# Reading a nanobody interface on aspartate kinase

The target is aspartate kinase, possibly a single domain of it: MAPRVKLRLLDGAYGVARLHADASIPAWADGAGFLSISRTDDELSVVCRQERIPDDVQSDIGWNCLKLQGPFAFDETGIVLSVIEPLSTNDIGIFVVSTFDGDHLLVKSKDLEKTSELLADAGHSLV

The starting binder is a 112-residue nanobody: EVQLVESGGGLVQAGGSLRLSCVASGITDDPWYTAWYRQPPGNERDWVATISDSSTAYADSVKGRFTVSRDNAKNTLYLQMNSLEPEDTATYYCWDVFHIIWGQGTLVTVSS

This is the structural model for those sequences.
């Protein structure tokens, strides 16, 4: 049986901010909702509620965040694939952030209706 | 069962304003994630605006001219449309993300 995932639509809109790789982690990043901070040799990347991102910081805004609800058995494969494949094959731009407890899927607000329909057609649901 | 009913459409001259309403019935869930879409004659349905409990989002073509709001006590979503242009001519629909349903639509015609 194909995976059937419940995805919780988090309230609010999200953005992805780019800072220099050697920047200090900004205090404005911390707050309610989903927060992801990744540092590479090239950048410090922050995903958070978009209203916290200062106007003078380079960012891409207008994202909705969908949390893939667990629990998932450790030996279940294809959970993330089952969610993202119907979106990718229909040209929906997404990105995914994996954490210890699961995954968060981000889609543009303009694509949320089509995302909902594609996920429902694949047997998933938004909660 | 959940139903969405749009109203407030009509004929308006360019530069004018209209306020659309979408009344939801049968919704027992809170919060709402709802949106306005529009379908111009002979074209695909386009996203206009989305509203959640804490944020709104707008298509670039309507930003600054349209405002979405809602009254949760009346289960009603509103779209205030100002500075209307002939390109805004379309059937306007509301849509509910959690129930994945559309309203019947309300026609807006903007004359030059």
């Amino acid at each position: 049986m194909a995976p059937r995932v419940k995805l919780r639509l988090l309230d609010g809109a999200y953005g992805v901010a780019r800072l220099h790789a050697d920047a200090s982690i900004p205090a404005w990043a911390d707050g309610a909702g989903f927060l992801s901070i990744s540092r590479t040799d090239d950048e410090l990347s922050v995903v958070c509620r978009q209203e916290r991102i200062p106007d003078d910081v380079q960012s891409d805004i207008g994202w909705n965040c969908l949390k893939l609800q667990g629990p998932f058995a450790f030996d279940e494969t294809g959970i993330v694939l089952s969610v993202i494949e119907p979106l990718s094959t229909n040209d929906i731009g997404i990105f995914v952030v994996s954490t210890f407890d699961g995954d968060h899927l981000l889609v543009k607000s303009k694509d949320l209706e089509k995302t909902s329909e594609l996920l429902a057609d694949a047997g998933h649901s938004l909660v | 069962e959940v139903q969405l009913v749009e109203s407030g459409g009509g004929l308006v001259q360019a530069g004018g304003s209209l306020r659309l309403s979408c009344v939801a019935s049968g919704i027992t869930d809170d919060p709402w994630y709802t949106a306005w879409y529009r379908q111009p004659p002979g074209n695909e349905r386009d996203w206009v605006a989305t509203i959640s409990d804490s944020s709104t989002a707008y298509a670039d073509s309507v930003k600054g001219r349209f405002t979405v709001s809602r009254d949760n006590a009346k289960n009603t979503l509103y779209l205030q449309m100002n500075s209307l242009e002939p390109e805004d001519t379309a059937t306007y629909y509301c849509w509910d993300v959690f129930h994945i349903i559309w309203g019947q639509g309300t026609l807006v015609t903007v004359s030059s």

The site includes a target loop (Leu10 to Ala13), a helix (Ser109 to Ala120) and hydrophobic strand residues (Leu9, Leu126, Val127), with polar Arg49, Gln50, Glu51 and Asn64 nearby. The binder's CDR1 and CDR2 loops meet target Leu9, Asp11 and Arg49, while CDR3 and the framework cover the helix and hydrophobic strands. Numbering is sequential along each chain and follows no antibody scheme.

All structures and binding outcomes here are computer predictions, not measurements. Each variant carries substitutions in the binder and is compared with the parent, the best design so far.

## Around target Asp11 and Leu9

Q: How do glutamate in place of Asp53 and arginine in place of Ser54, both in CDR2, affect the bound state?

A: It is predicted to be destabilised. In the parent, both residues hydrogen-bond to target Asp11, and Ser54 also to target Arg49. Longer side chains may fit poorly here, but the variant's pose is too uncertain to tell.

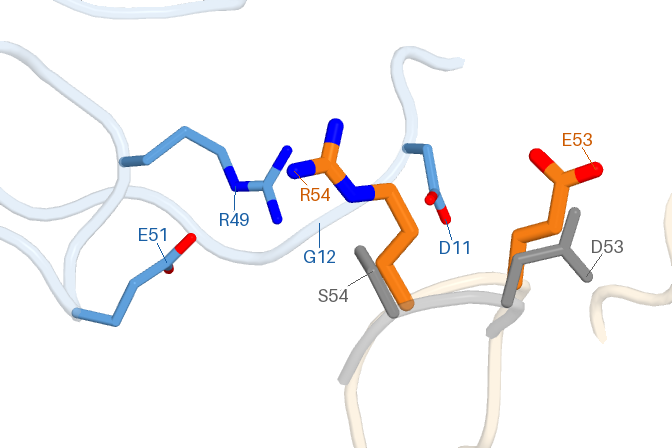
Glu53 and Arg54, laid onto the parent's pose near target Asp11 and Arg49, with old side chains gray, new ones orange and target residues blue. Throughout, dashed lines are the polar contacts of just the one model drawn; the text follows the consensus of the predictions, so the two can differ.

Q: In what direction, if any, does threonine in place of Tyr33, in CDR1, move binding?

A: Downward, by prediction. The tyrosine rests against target Leu9. Losing its ring may cost this parent useful packing, though no reliable pose emerges to confirm that.

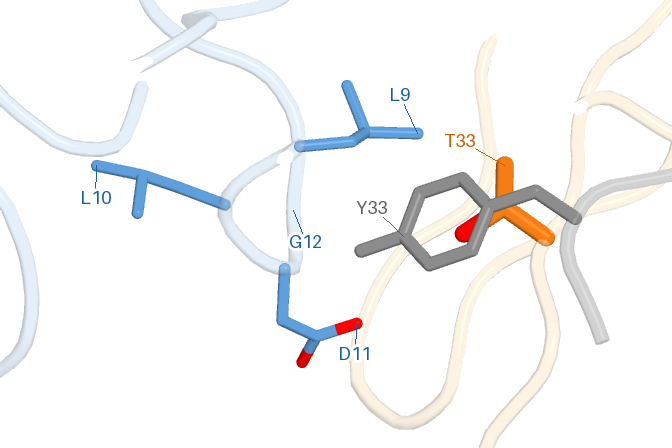
Threonine in place of Tyr33, near target Leu9 to Gly12.

## The hydrophobic strands and the helix

Q: What is the net effect of leucine in place of Phe98, in CDR3?

A: A large predicted gain in binding. Phenylalanine touches target Leu9 and Val127, whereas leucine lies against Leu126 and Val127. Elsewhere, binder Pro31 meets target Asp11, Tyr33 hydrogen-bonds to the target's Gly12 backbone, and Ile100 reaches target Ser116. The smaller, flexible side chain may let the whole binder settle closer. This variant becomes the parent.

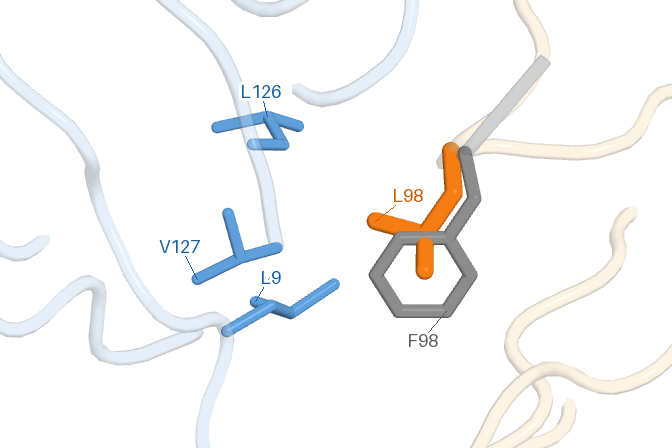
Leucine in place of Phe98, with target Leu9, Leu126 and Val127.

Q: Do leucine in place of Asp30, in CDR1, and valine in place of Leu98 improve binding?

A: No, predicted binding worsens. Asp30 only grazes target Arg8, and neither new residue keeps a steady contact. Valine is probably too short to reach target Leu126 and Val127 as leucine does, although CDR1 contacts also shift and either substitution could contribute.

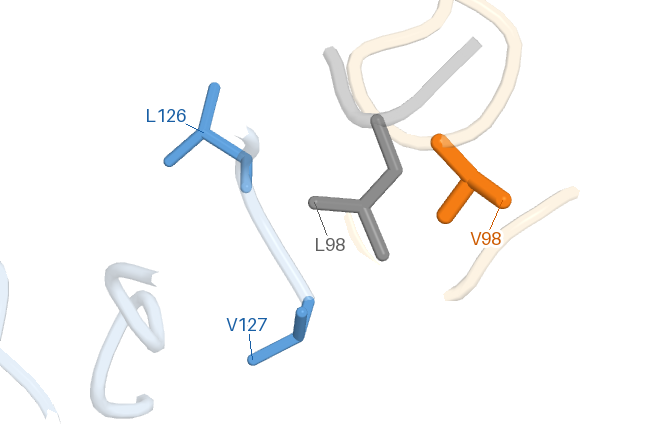
Valine in place of Leu98, with target Leu126 and Val127.

Q: With threonine in place of Ala57, in CDR2, and methionine in place of Ile100, in CDR3, do we lose affinity?

A: No, we are predicted to gain it. Alanine hardly reaches target Ser109, but threonine's hydroxyl can hydrogen-bond to it. Methionine, longer than isoleucine, extends the packing from target Ser116 to Glu117 and Ala120. Either could explain the gain, and both pass into the new parent.

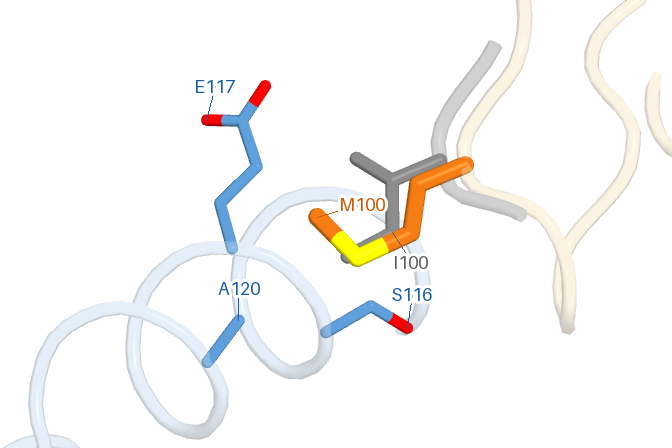
Methionine in place of Ile100, with target Ser116, Glu117 and Ala120.

## The target loop and its neighbours

Q: How do arginine in place of Ser54 and serine in place of Thr57 affect the bound state?

A: It is strongly destabilised in the prediction. Ser54's hydrogen bonds to target Asp11 and Arg49 disappear, and arginine merely brushes Asp11 despite their opposite charges. Its bulk, or repulsion from target Arg49, may interfere. Ser57 also fails to keep the bond to target Ser109, so both substitutions are suspect.

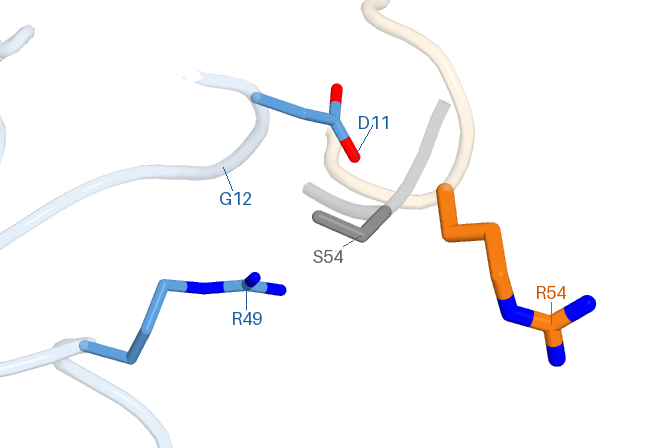
Arginine in place of Ser54, with target Asp11, Gly12 and Arg49.

Q: Which way, if any, does binding move with isoleucine in place of Tyr33 and isoleucine in place of Ser55, in CDR2?

A: Predicted binding moves down. Tyr33 packs against target Leu9, Leu10, Asp11 and Leu112, and hydrogen-bonds to Asn64 and the Leu10 and Gly12 backbones. Ile33 keeps only Leu9. Ile55 trades serine's bond to the target's Ala13 backbone for packing against Ala13, Gln50 and Glu51. Both positions lose polar contacts, a plausible cause.

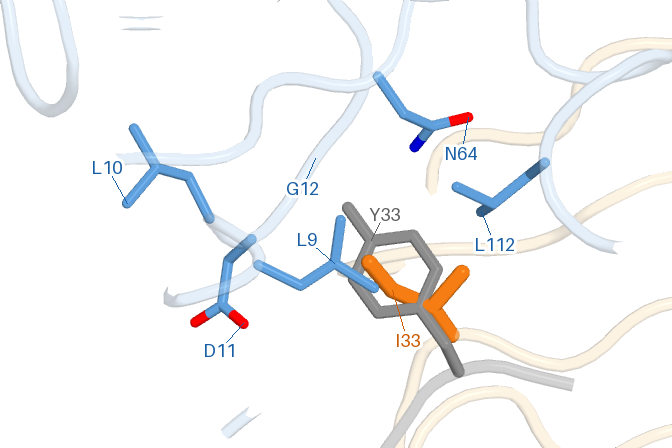
Isoleucine in place of Tyr33, with target Leu9 to Gly12, Asn64 and Leu112.

Q: What is the net effect of valine in place of Tyr33?

A: A net loss in predicted binding. Valine touches only target Leu9, and binder Pro31 loses contact with target Asp11. This lone substitution suggests that the parent benefits from tyrosine's reach and hydrogen bonding.

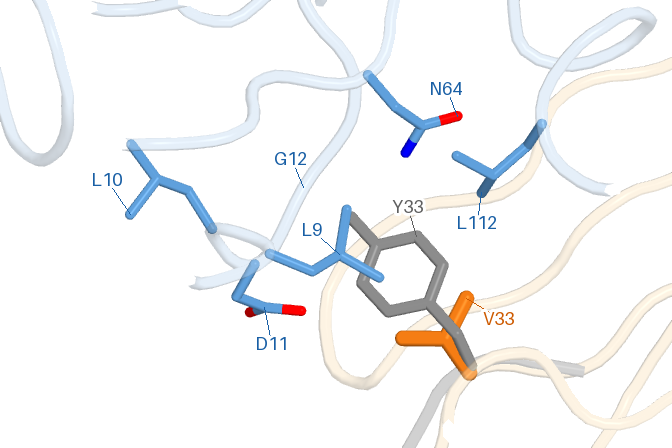
Valine in place of Tyr33, with target Leu9 to Gly12, Asn64 and Leu112.

Q: Do valine in place of Ser54 and glycine in place of Trp95, in CDR3, improve binding?

A: No, they make predicted binding much worse. Valine lacks the hydroxyl that serine offers target Asp11 and Arg49, and glycine removes the large ring lying against target Glu113. With no dependable pose, the two effects cannot be separated.

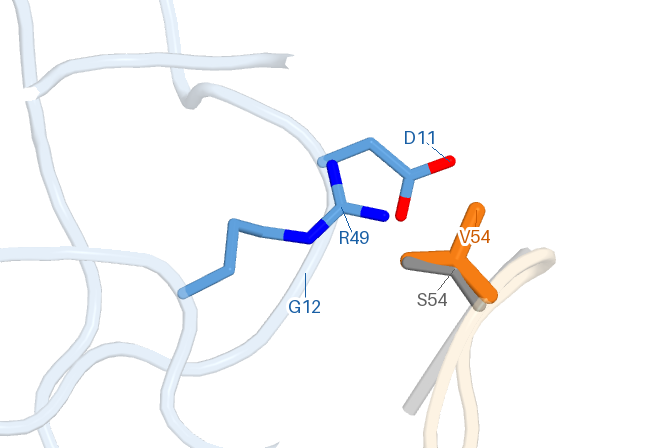
Valine in place of Ser54, near target Asp11, Gly12 and Arg49.

## Beside target Ser109

Q: With histidine in place of Thr57, do we lose affinity?

A: Yes, predicted affinity falls sharply. Histidine still hydrogen-bonds to target Ser109 and adds packing against Ser109 and Ala13. However, binder Pro31 loses target Asp11, and Tyr33 loses target Leu10. The larger ring may shift the binder, so that better local contacts come at a cost elsewhere.

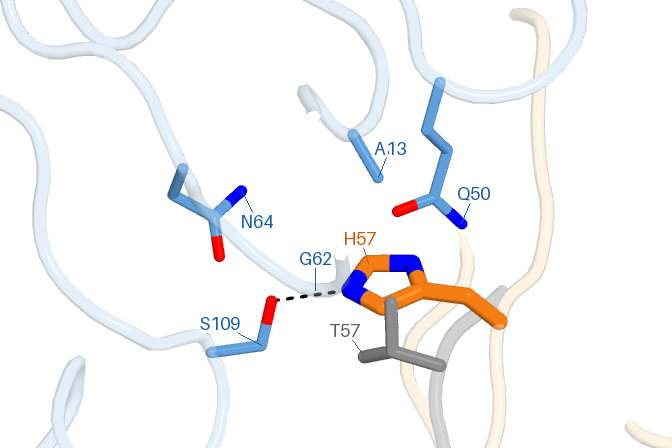
Histidine in place of Thr57, with target Ala13, Gln50, Gly62, Asn64 and Ser109.

Q: How does serine in place of the binder's Thr50, in CDR2, affect the bound state?

A: Its predicted stability is essentially unaltered, and the parent stays. Both residues only skim target Ser109, so the methyl group seems dispensable. Binder Tyr33 loses contacts with target Leu10 and Asp11 and gains packing on Asn64, showing that such shifts need not be costly.

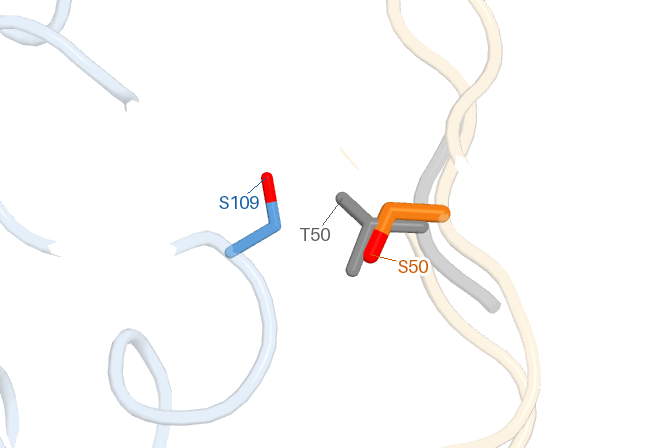
Serine in place of Thr50, with target Ser109.

## Around target Leu9 and Leu112

Q: In what direction, if any, does lysine in place of Val97, in CDR3, move binding?

A: Steeply downward, by prediction. Valine sits against target Leu112 in a leucine-rich patch, where burying a charge would probably be expensive. The variant has no trustworthy pose to check this against.

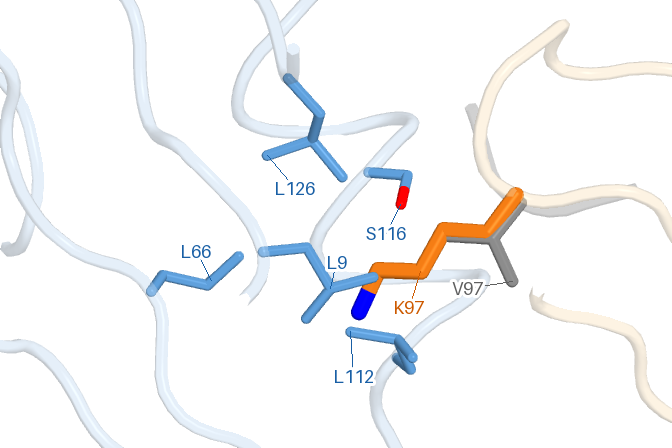
Lysine in place of Val97, laid onto the parent's pose near target Leu9, Leu66, Leu112 and Leu126.

Q: What is the net effect of asparagine in place of Tyr33?

A: A predicted loss in binding. Although asparagine can form hydrogen bonds, it keeps only the packing against target Leu9, probably because it is too short for tyrosine's other partners. A new bond from binder Ser52 to the target's Gly12 backbone does not compensate.

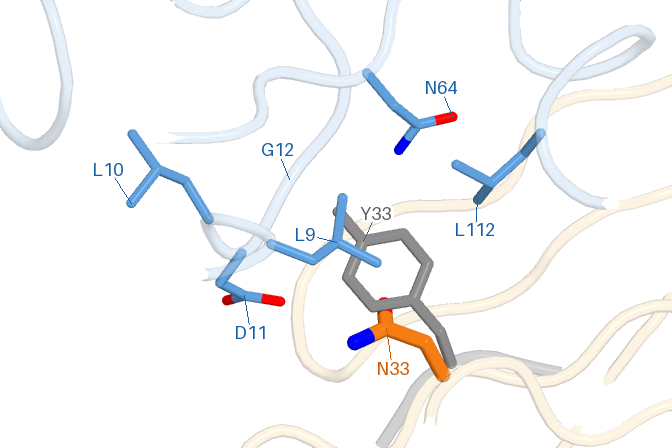
Asparagine in place of Tyr33, with target Leu9 to Gly12, Asn64 and Leu112.

Q: Do phenylalanine in place of Val97 and tyrosine in place of Leu98 improve binding?

A: No, binding is predicted to weaken. Phe97 adds target Leu9, Ser116 and Leu126 to valine's contact with Leu112. Tyr98, however, gives up leucine's packing on target Leu126 and Val127 and only grazes Leu9 and Val127. Two adjacent rings may overfill the patch; Phe97 alone is untested.

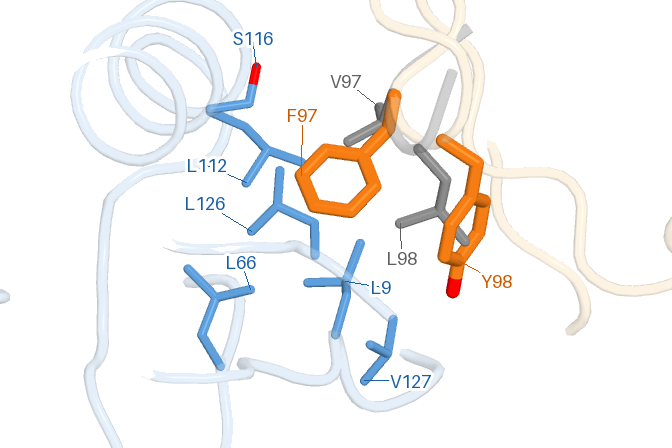
Phe97 and Tyr98 in place of valine and leucine, with target Leu9, Leu112, Leu126 and Val127.

## Along the helix and at the edges

Q: With aspartate in place of Thr57 and glutamine in place of Met100, do we lose affinity?

A: Yes, predicted affinity falls. Aspartate keeps a hydrogen bond to target Ser109 but introduces a charge. Glutamine exchanges methionine's packing along target Ser116, Glu117 and Ala120 for a hydrogen bond to Ser116. Reduced helix coverage is a plausible cause, though not an isolated one.

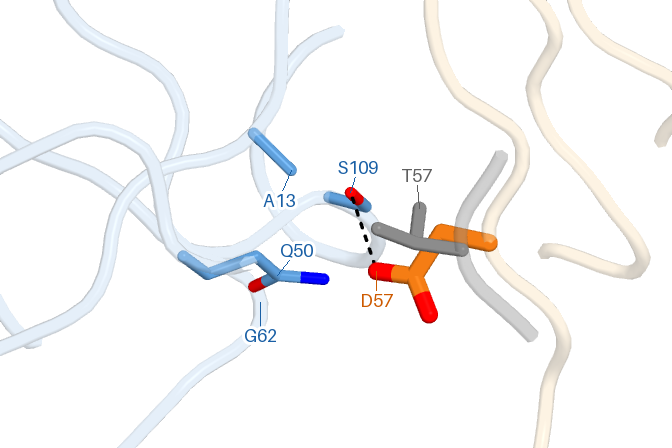
Aspartate in place of Thr57, with target Ala13, Gln50, Gly62 and Ser109.

Q: How do glycine in place of Ser55 and valine in place of Leu98 affect the bound state?

A: It is predicted to be greatly destabilised. Glycine loses serine's packing on target Gly12 and Ala13 and its bond to the Ala13 backbone. Valine retains target Val127 but misses Leu126. Loosening two separate parts of the interface may account for the size of the drop.

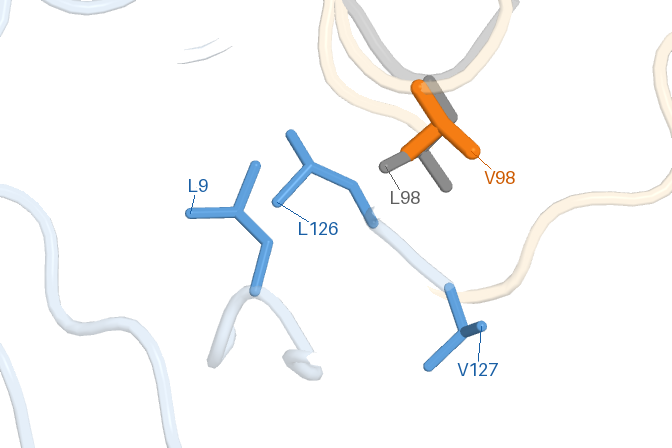
Valine in place of Leu98, with target Leu9, Leu126 and Val127.

## CDR1 and CDR2 at the target loop

Q: Which way, if any, does binding move with alanine in place of Pro31, in CDR1, and histidine in place of Tyr33?

A: Down, in the prediction. Alanine loses proline's contact with target Asp11. Histidine preserves the packing on target Leu9 and the bond to the Leu10 backbone, but none of tyrosine's other contacts. Either loss could weaken the hold on the loop.

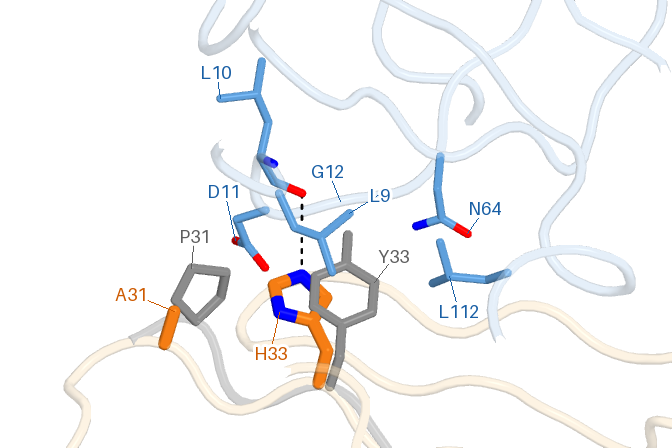
Ala31 and His33 in place of proline and tyrosine, with target Leu9 to Gly12, Asn64 and Leu112.

Q: What is the net effect of serine in place of Thr56, in CDR2?

A: No appreciable effect on predicted binding, so the parent stays. Both residues make only glancing contact with target Gln50, which suggests that the methyl group contributes little.

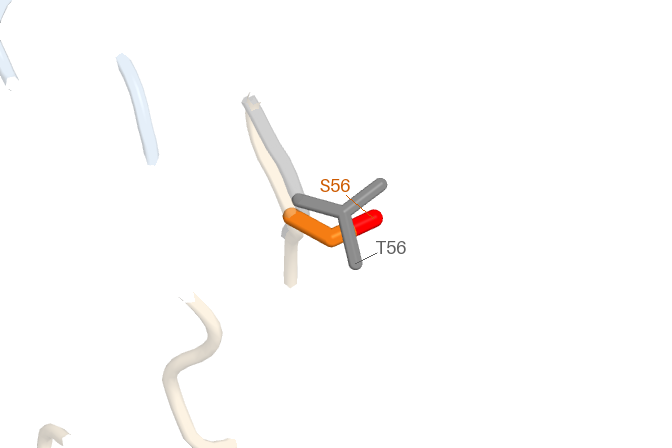
Serine in place of Thr56, with no target residue close enough to draw.

Q: Do threonine in place of Tyr33 and glycine in place of Asp53 improve binding?

A: Yes, predicted binding improves, and both are kept. Thr33 touches only target Leu9. Gly53 retains the backbone hydrogen bond to target Asp11 while removing a negative charge beside it. Binder Ser52 moves from target Asp11 to Gly12, Ser54 loses its bonds to Asp11, and Asp30 now lies near that like charge.

Less repulsion and a more flexible CDR2 may allow a fit that no longer needs tyrosine. Still, glycine is never tested alone, and threonine alone is tested only in the starting design, so the credit belongs to the pair.

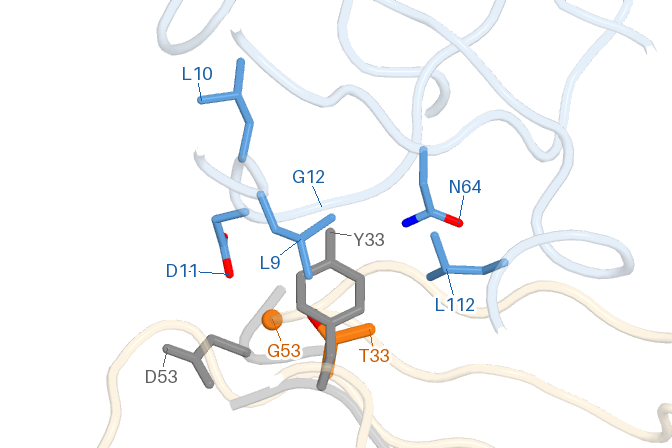
Thr33 and Gly53 in place of tyrosine and aspartate, with target Leu9 to Gly12, Asn64 and Leu112.

## The whole interface

The best design overall carries Thr33, Gly53, Thr57, Leu98 and Met100: EVQLVESGGGLVQAGGSLRLSCVASGITDDPWTTAWYRQPPGNERDWVATISGSSTTYADSVKGRFTVSRDNAKNTLYLQMNSLEPEDTATYYCWDVLHMIWGQGTLVTVSS

Its modelled interface is confident, and it is predicted to bind far better than the starting design.

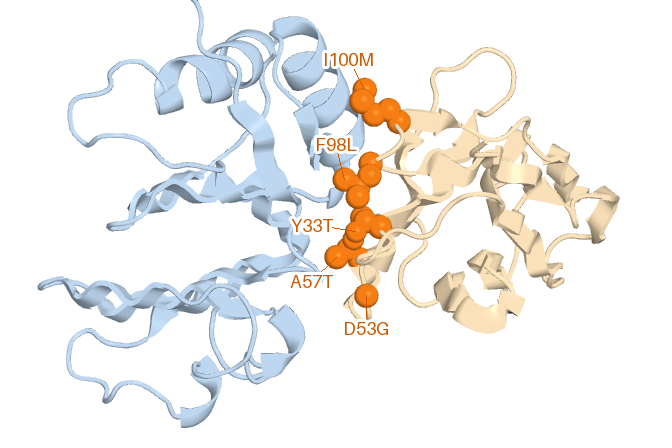
The final complex, with the target pale blue, the binder pale orange and side chains that differ from the start as orange spheres.

On the target's hydrophobic patch (Leu9, Leu112, Leu126, Val127), the predictions favor medium-sized aliphatic side chains: binder Val97 and especially Leu98. Along the target helix, they favor broad packing from binder Trp95 and Met100, alongside framework Tyr37, Trp47 and Trp102, which are never varied. Beside target Ser109, they favor a compact hydrogen-bonding residue, binder Thr57.

Around the target's Asp11 loop and Arg49, the favored CDR2 is small and largely polar, with Ser52, Gly53, Ser54 and Ser55, while CDR1's Pro31 rests on Asp11. Binder position 33 depends on context: tyrosine beats every replacement tried while Asp53 is present, yet threonine paired with Gly53 does better still. Binder positions 50 and 56 tolerate serine or threonine.

The predictions argue against lysine at binder position 97, histidine at 57 and an aromatic ring at 98. On the weaker evidence of paired substitutions, they also disfavor valine at 98, larger residues at 54, and the loss of Ser55, Trp95 or Met100.